# Recognition of Partition Protein C by a Helical Minibinder

The target was bacterial Partition protein C, of which the sequence below may represent a single domain. Its binding site combined a helical surface with neighbouring strands and loops.

Target sequence: MAMTEKRATVTVPIVRELASAGAIESVVVRMDEAGQGLIAVIRTAAGERIFSAARTGVRYFQSVDGAISALQVCGLSKFEVDANGWVPRTKRGKQTELDI

Starting design, an 86-residue minibinder: SEELEDAETQARIKRLAKHLERLIRILKEEKKEAKKKKKKDDDDEEDIQELVAEIALALLKAAKGINKRKVRRLARDAFRKIFGPQ

Folding the sequences together gives this model.
Amino acid sequence: MAMTEKRATVTVPIVRELASAGAIESVVVRMDEAGQGLIAVIRTAAGERIFSAARTGVRYFQSVDGAISALQVCGLSKFEVDANGWVPRTKRGKQTELDI
Amino acid sequence: SEELEDAETQARIKRLAKHLERLIRILKEEKKEAKKKKKKDDDDEEDIQELVAEIALALLKAAKGINKRKVRRLARDAFRKIFGPQ
Repeated sequence: MAMTEKRATVTVPIVRELASAGAIESVVVRMDEAGQGLIAVIRTAAGERIFSAARTGVRYFQSVDGAISALQVCGLSKFEVDANGWVPRTKRGKQTELDI
Repeated sequence: SEELEDAETQARIKRLAKHLERLIRILKEEKKEAKKKKKKDDDDEEDIQELVAEIALALLKAAKGINKRKVRRLARDAFRKIFGPQ
């Protein structure tokens, strides 16, 4: 546990400017292997970086809607979702289906 | 040696330079914010330089028709302007 866990990250303002410049090749939203939540992986010609918050490092999303909202703020409208290992919220709250 | 350059090319160069400057200013602000909250971290400057190089490469791909050497010069000039002494 003495290793510094530095993942290659990128913040909202940088992603927004890259999107504006047309430099983003793809975005993938997927469950992180540690199981803490969904992450967004940003790809450019220079490689991949993980979407991050300035204060906490890697940004974890607890819903796809949350990830989409954050990416839309950056001016991104097309992304892929890898749903492997993710349980949609609709599978948990089914009581509202008993509508009158 | 023609002194007249295509106005379209000049416009593309100006847009590229503007993107580079904005990105480098954002990185400077992020470094300043990190320093305010923690002890100094010498690795931060190396990470910033690597990110600037990656950004320049990504923008080179997006800015078709602009010479690779010129993109690198623009990135170096913008970095020096924002991080260097006047």

Every structure and effect described here came from computational prediction, and none was measured. A script chose the mutations, and each variant was made from, and compared with, the best design so far.

In the starting model, the binder's first helix lay against target T11, P13, I14, E17, S20 and A21. Its second helix met the target's T44–A46 loop and the basic residues K6 and R49.

## The first helix and the target's helical surface

In a word, the prediction for I26->V + E30->D + D44->E was worse, and by a large margin. Binder I26 had rested on target P13 and I14, E30 had hydrogen-bonded to target T11, and D44 had only grazed target K6. The variant could not be placed reliably on the target. Valine and aspartate are each a carbon shorter than the residues they replaced, so lost reach at positions 26 and 30 was a plausible cause.

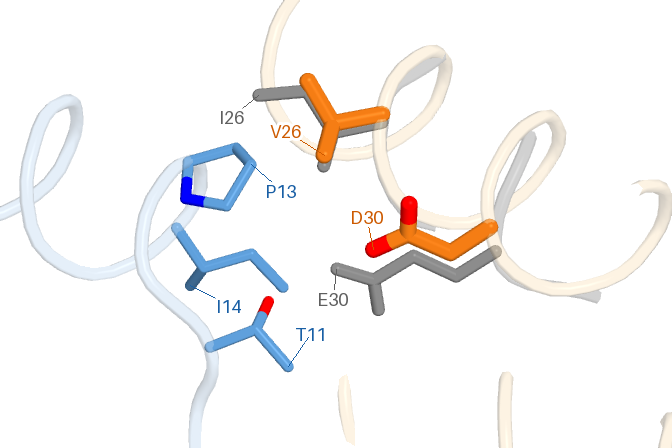
Binder I26->V + E30->D beside target T11, P13 and I14, with old side chains gray, new ones orange and target residues blue. Here and below, any dashes link polar atoms that lie close in one sampled model; some don't hold up in repeat predictions, and the text doesn't count them.

Modelled with the target, the L23->Y + E30->S variant appeared to be a far weaker binder. Binder L23 had lain against target I14 and E17, and E30 against target T11, but no dependable arrangement emerged afterwards. Tyrosine may have been too bulky for its space, or serine too short to keep the hydrogen bond. The starting design remained in place.

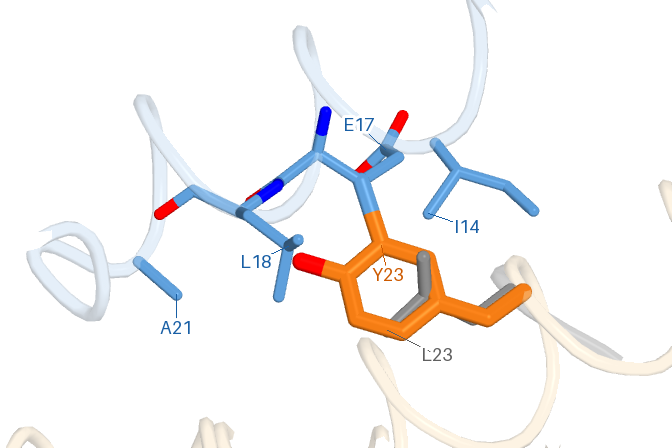
Binder L23->Y beside target I14, E17, L18 and A21.

## The two helices and their connecting loop

According to the structural model, D44->Q + A58->K decreased binding, and the variant was set aside. Binder position 44 brushed target K6 both before and after. Binder A58 had sat against target T44, whereas the lysine lay on target A45 and formed a salt bridge with target E25. Meanwhile binder D47 lost its bridge to target K6. The long side chain may have displaced the helix, gaining one ion pair at the cost of another.

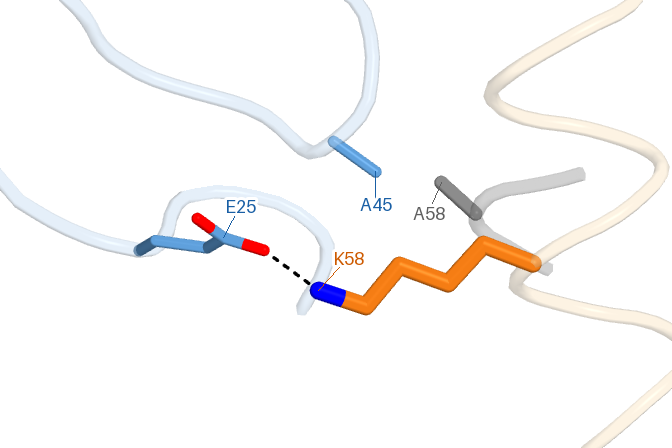
Binder A58->K with target E25 and A45, the old binder superimposed on the new pose.

With L23->I + D44->E + E50->Q swapped in, the binder was predicted to bind more strongly. Isoleucine kept leucine's contacts with target I14 and E17, offering the same hydrophobic volume in a different shape. Binder E44 lightly touched target R55 as well as K6, while position 50 had no lasting contact in either form. A closer fit at 23 or a longer acidic reach at 44 could have helped. All three mutations were carried forward.

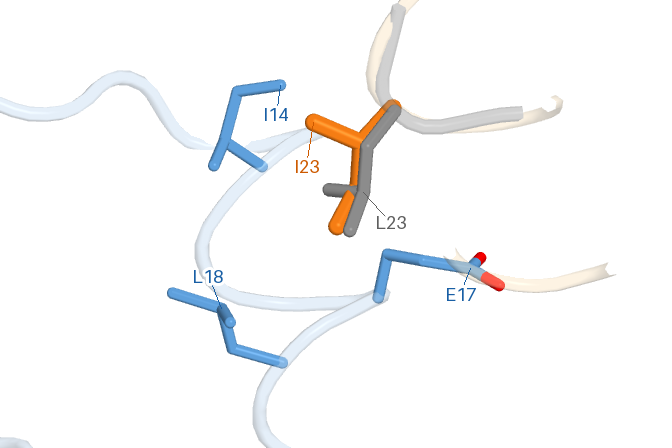
Binder L23->I beside target I14, E17 and L18.

For the K18->Q + K37->A + K61->A variant, predicted binding improved, making it the best design so far. Binder positions 18 and 37 had no stable target contact before or after, and A61 only skimmed target A45, on which the lysine had rested. The contacts did not explain the gain. Removing three positive charges may have eased the approach to the target's basic residues, since K37 had been near target R55 in the starting model.

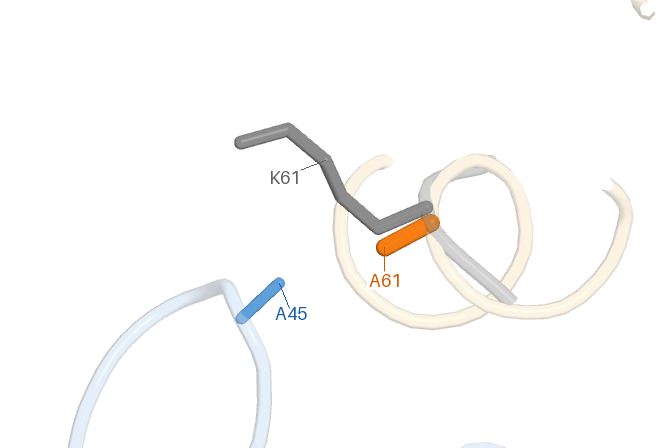
Binder K61->A beside target A45.

The computed verdict on K40->L + D43->E + R69->S was, in short, better. Binder positions 40 and 69 stayed out of regular contact, but E43 settled against target K6, where the aspartate had found no steady partner. Binder D47 also gained a salt bridge with target R49. The longer acid may have helped seat the second helix against this basic region, although its effect was not isolated. All three mutations were retained.

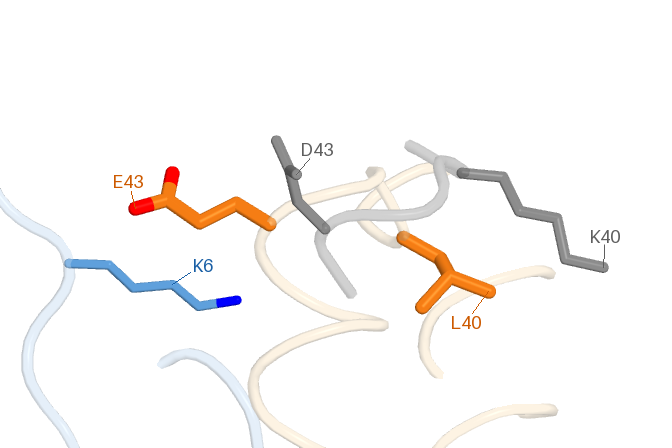
Binder D43->E + K40->L with target K6, the old binder superimposed on the new pose.

## The second helix and the periphery

In the modelled complex, I48->E + A58->V + A62->D appeared to make a much weaker binder, and it was discarded. Binder position 48 lost its faint contact with target R55, and position 62 its seat on target A23. V58 met target A45 instead of T44. Binder E33 gained a bridge to target R55, but D47 lost its bridge to target R49, and L57 left target A46. Added bulk and charge at two closely fitted alanines may have shifted the helix.

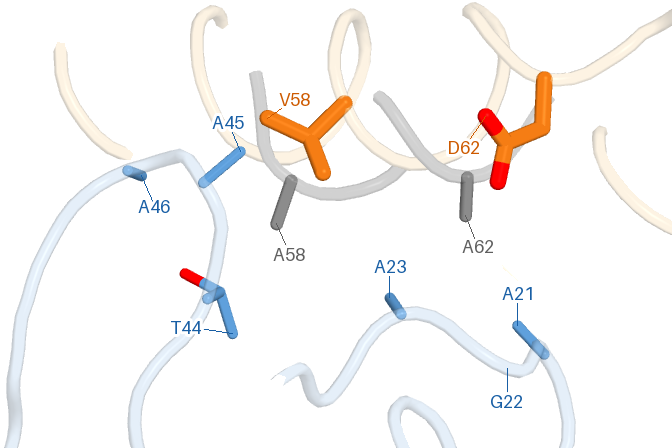
Binder A58->V + A62->D among target A21, G22, A23, T44, A45 and A46.

The model indicated that A7->P + A78->T increased binding, and both mutations joined the best design so far. Neither binder position, one in the first helix and one in the third, had a persistent target contact before or after. Proline tends to interrupt helices and might have altered the binder's own shape, but the contacts offered no explanation.

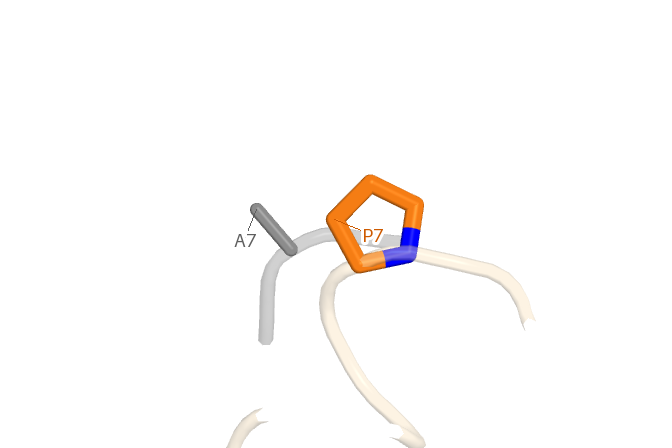
Binder A7->P, with no target residue close enough to be drawn.

Introducing K39->L + L59->I left a far weaker predicted binder, and neither mutation was kept. In the binder's loop, K39 had leaned on target T56, whereas leucine merely brushed target R55. Position 59 remained in marginal contact with target L18, A21 and A23. Elsewhere, binder E30 gained contact with target A54, but I23 parted from target L18 and D47 from target R49. These scattered changes suggested that both helices sat differently.

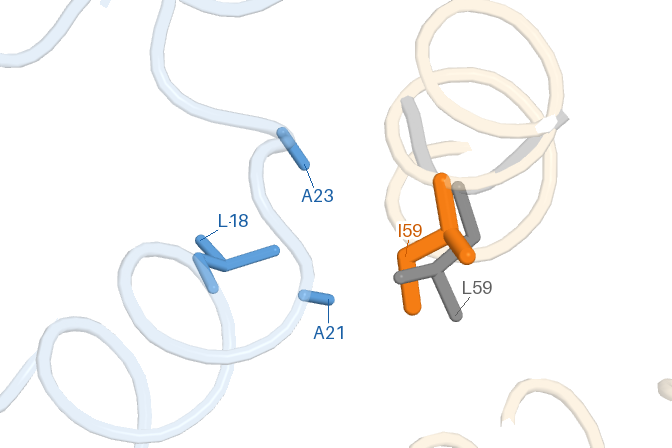
Binder L59->I beside target L18, A21 and A23.

For E30->D + E43->K + L59->R, expected binding deteriorated sharply, and the variant was dropped. Binder E30 had hydrogen-bonded to target T11 and lain against R55, E43 had met target K6, and L59 had bordered target L18, A21 and A23. No trustworthy complex was obtained afterwards. Each mutation had a plausible cost: a shortened hydrogen-bonding side chain, a lysine facing another lysine, and a charge beside a nonpolar patch.

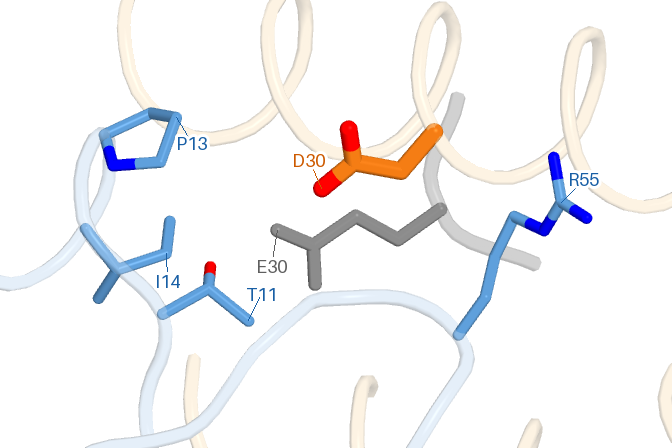
Binder E30->D beside target T11, P13, I14 and R55.

Summed up in one word, the prediction for K31->I + L59->I was worse, so the best design so far stood. Binder position 31 had no regular target contact in either form, and I59 grazed target L18, A21 and A23 as leucine had. The contacts left the loss unexplained. Both variants containing I59 fared poorly, hinting that its β-branched shape suited this helical position less well, though it was never tested alone.

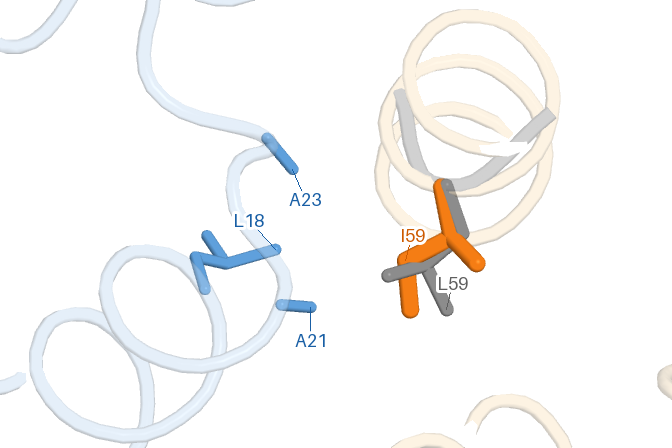
Binder L59->I with target L18, A21 and A23.

The E3->G + E21->A + A34->L variant, modelled with the target, seemed about the same as a binder and was not adopted. Binder positions 3 and 21 made no sustained contact before or after, and L34 added only a glancing touch on target R55. These peripheral positions appeared to tolerate the changes.

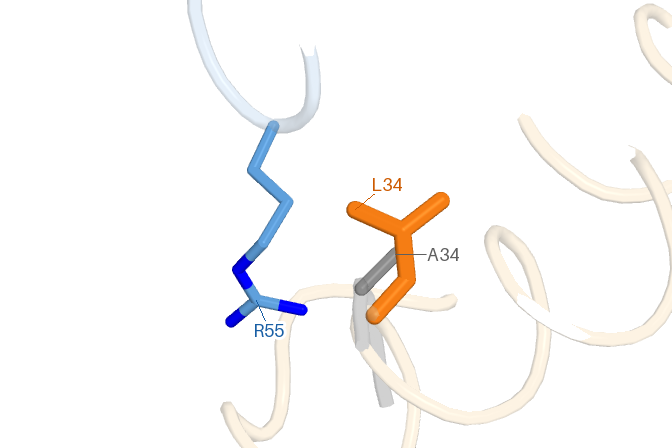
Binder A34->L beside target R55.

## The target's alanine loop and P13–I14 patch

By the structural model, K39->A + L57->K + A61->V reduced binding, and the variant was passed over. Alanine at binder position 39 gave up the contact with target T56. K57 still lay on target A46, and V61 pressed more fully on target A45 than alanine had, but binder D47 lost its bridge to target R49. The extra contact apparently did not offset these losses, and lysine may have suited the nonpolar A46 less well than leucine.

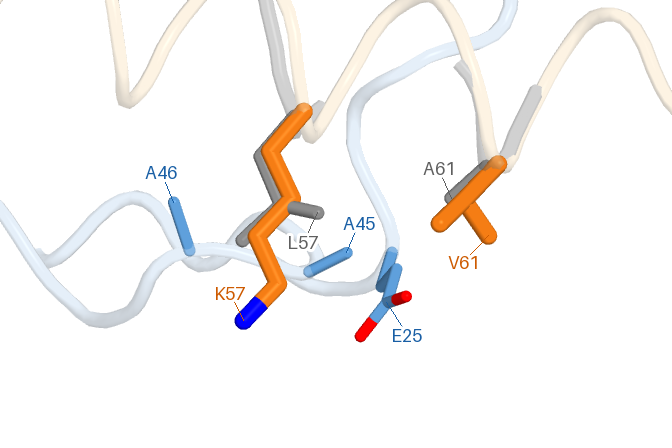
Binder L57->K + A61->V beside target E25, A45 and A46.

Once I26->K + E54->R + A62->V were swapped in, the design was predicted to bind far more weakly and went no further. Binder I26 had covered target P13 and I14, E54 had touched target A46 and paired with R49, and A62 had fitted against target A23. The model could no longer settle on a binding arrangement. Likely liabilities were a charge on a hydrophobic patch, repulsion between arginines, and crowding at position 62.

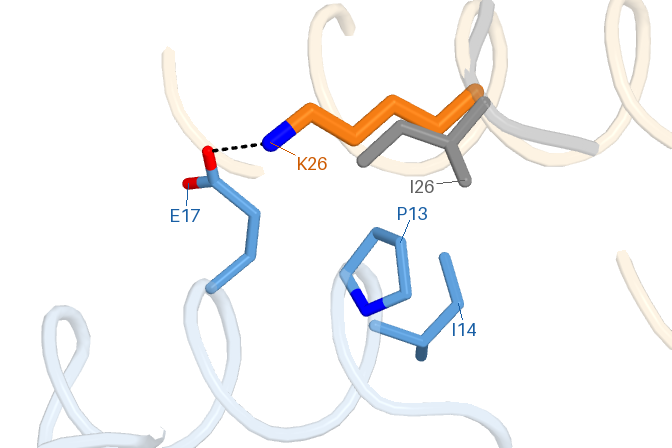
Binder I26->K beside target P13, I14 and E17.

For the I26->F + I55->M variant, computed binding declined, and both isoleucines were kept. Binder F26 held on to target P13 but lost I14, while M55 reached target I14 in addition to its existing partner, L18. The bridge from binder D47 to target R49 disappeared. Both replacements were hydrophobic, which suggested that shape mattered here as well as nonpolar character.

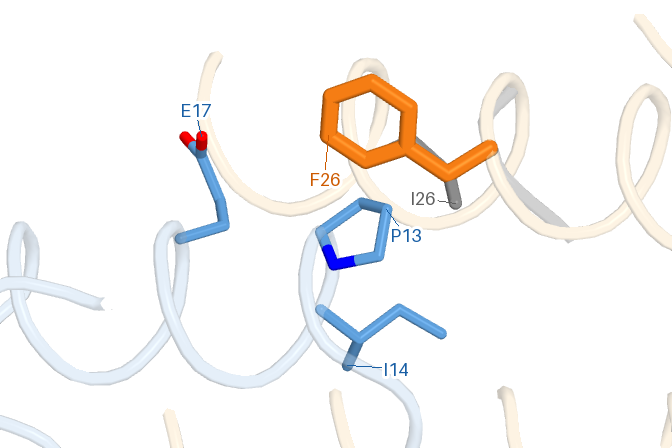
Binder I26->F beside target P13, I14 and E17.

The prediction for K39->E + L57->Q + K68->P was, simply put, worse, and the variant was not retained. Binder position 39 traded its contact with target T56 for a salt bridge with R55. Q57 stayed on target A46, and position 68 remained without a steady partner. Binder E30 gained target A54, while D47 lost its bridge to target R49. The new ion pair may have drawn the binder out of its favored seat, though a polar residue at 57 or a proline in the third helix could also have contributed.

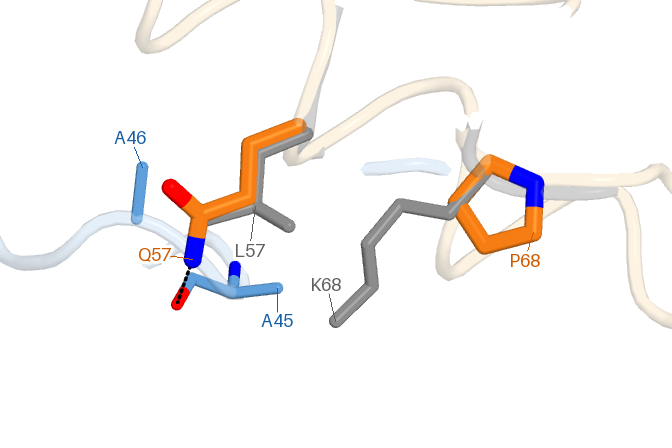
Binder L57->Q + K68->P with target A45 and A46.

Modelled in complex, the I26->P + A61->D + A62->N variant looked a far weaker binder and was also set aside. Binder I26 had rested on target P13 and I14, A61 had skimmed target A45, and A62 had met target A23. The variant's placement was too uncertain to assign contacts. Proline probably distorted the first helix within the interface, while the two polar side chains would have faced alanine methyl groups that offer no hydrogen bonds.

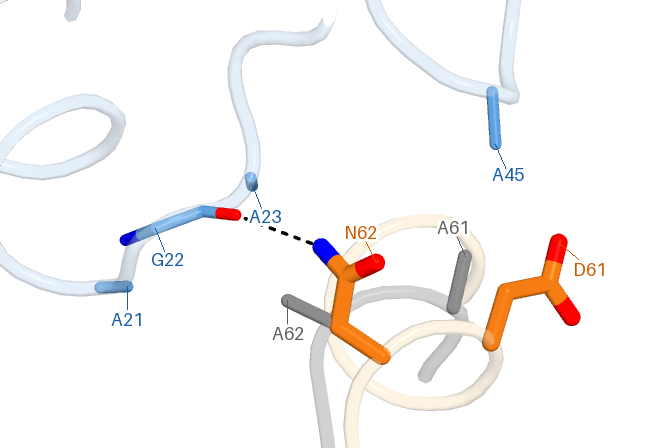
Binder A62->N + A61->D among target A21, G22, A23 and A45.

## The interface as a whole

The best design overall was the one completed by A7->P + A78->T, and it was predicted to bind far better than the start, with a confidently modelled interface. It also carried L23->I + D44->E + E50->Q, K18->Q + K37->A + K61->A, and K40->L + D43->E + R69->S.

Final sequence: SEELEDPETQARIKRLAQHLERIIRILKEEKKEAKKAKKLDDEEEEDIQQLVAEIALALLAAAKGINKSKVRRLARDTFRKIFGPQ

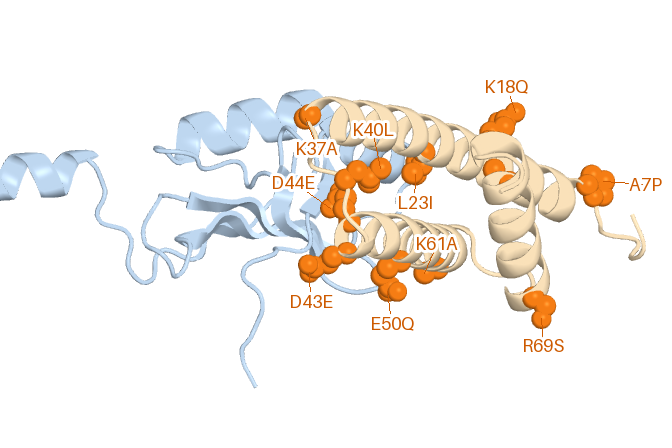
The whole final complex, with the target pale blue, the binder pale orange and side chains that differ from the start shown as orange spheres.

Because mutations always came in groups, the preferences of single positions remained inferences. On the binder's first helix, the predictions favored aliphatic I23, I26 and L27 around target I14, with a full-length glutamate at 30 reaching target T11. Binder H19 and R22, never varied, engaged target E17.

On the second helix, the predictions favored acidic E43, E44, D47 and E54 facing the target's K6, R49 and R55, and several weaker predicted binders lost the bridge from D47 to target R49. Nonpolar binder I48, L51, I55 and L57 lay against target R55, R49, L18 and A46, respectively. Small alanines were preferred at binder positions 58, 61 and 62, with leucine at 59 and, in the preceding loop, lysine at 39 against target T56.

The predictions disfavored variants that shortened binder E30, replaced I26 or L59, put aromatic rings at 23 or 26, reversed the charge at 43 or 54, or enlarged A58 or A62. New salt bridges brought no predicted advantage when they came at the expense of the existing fit.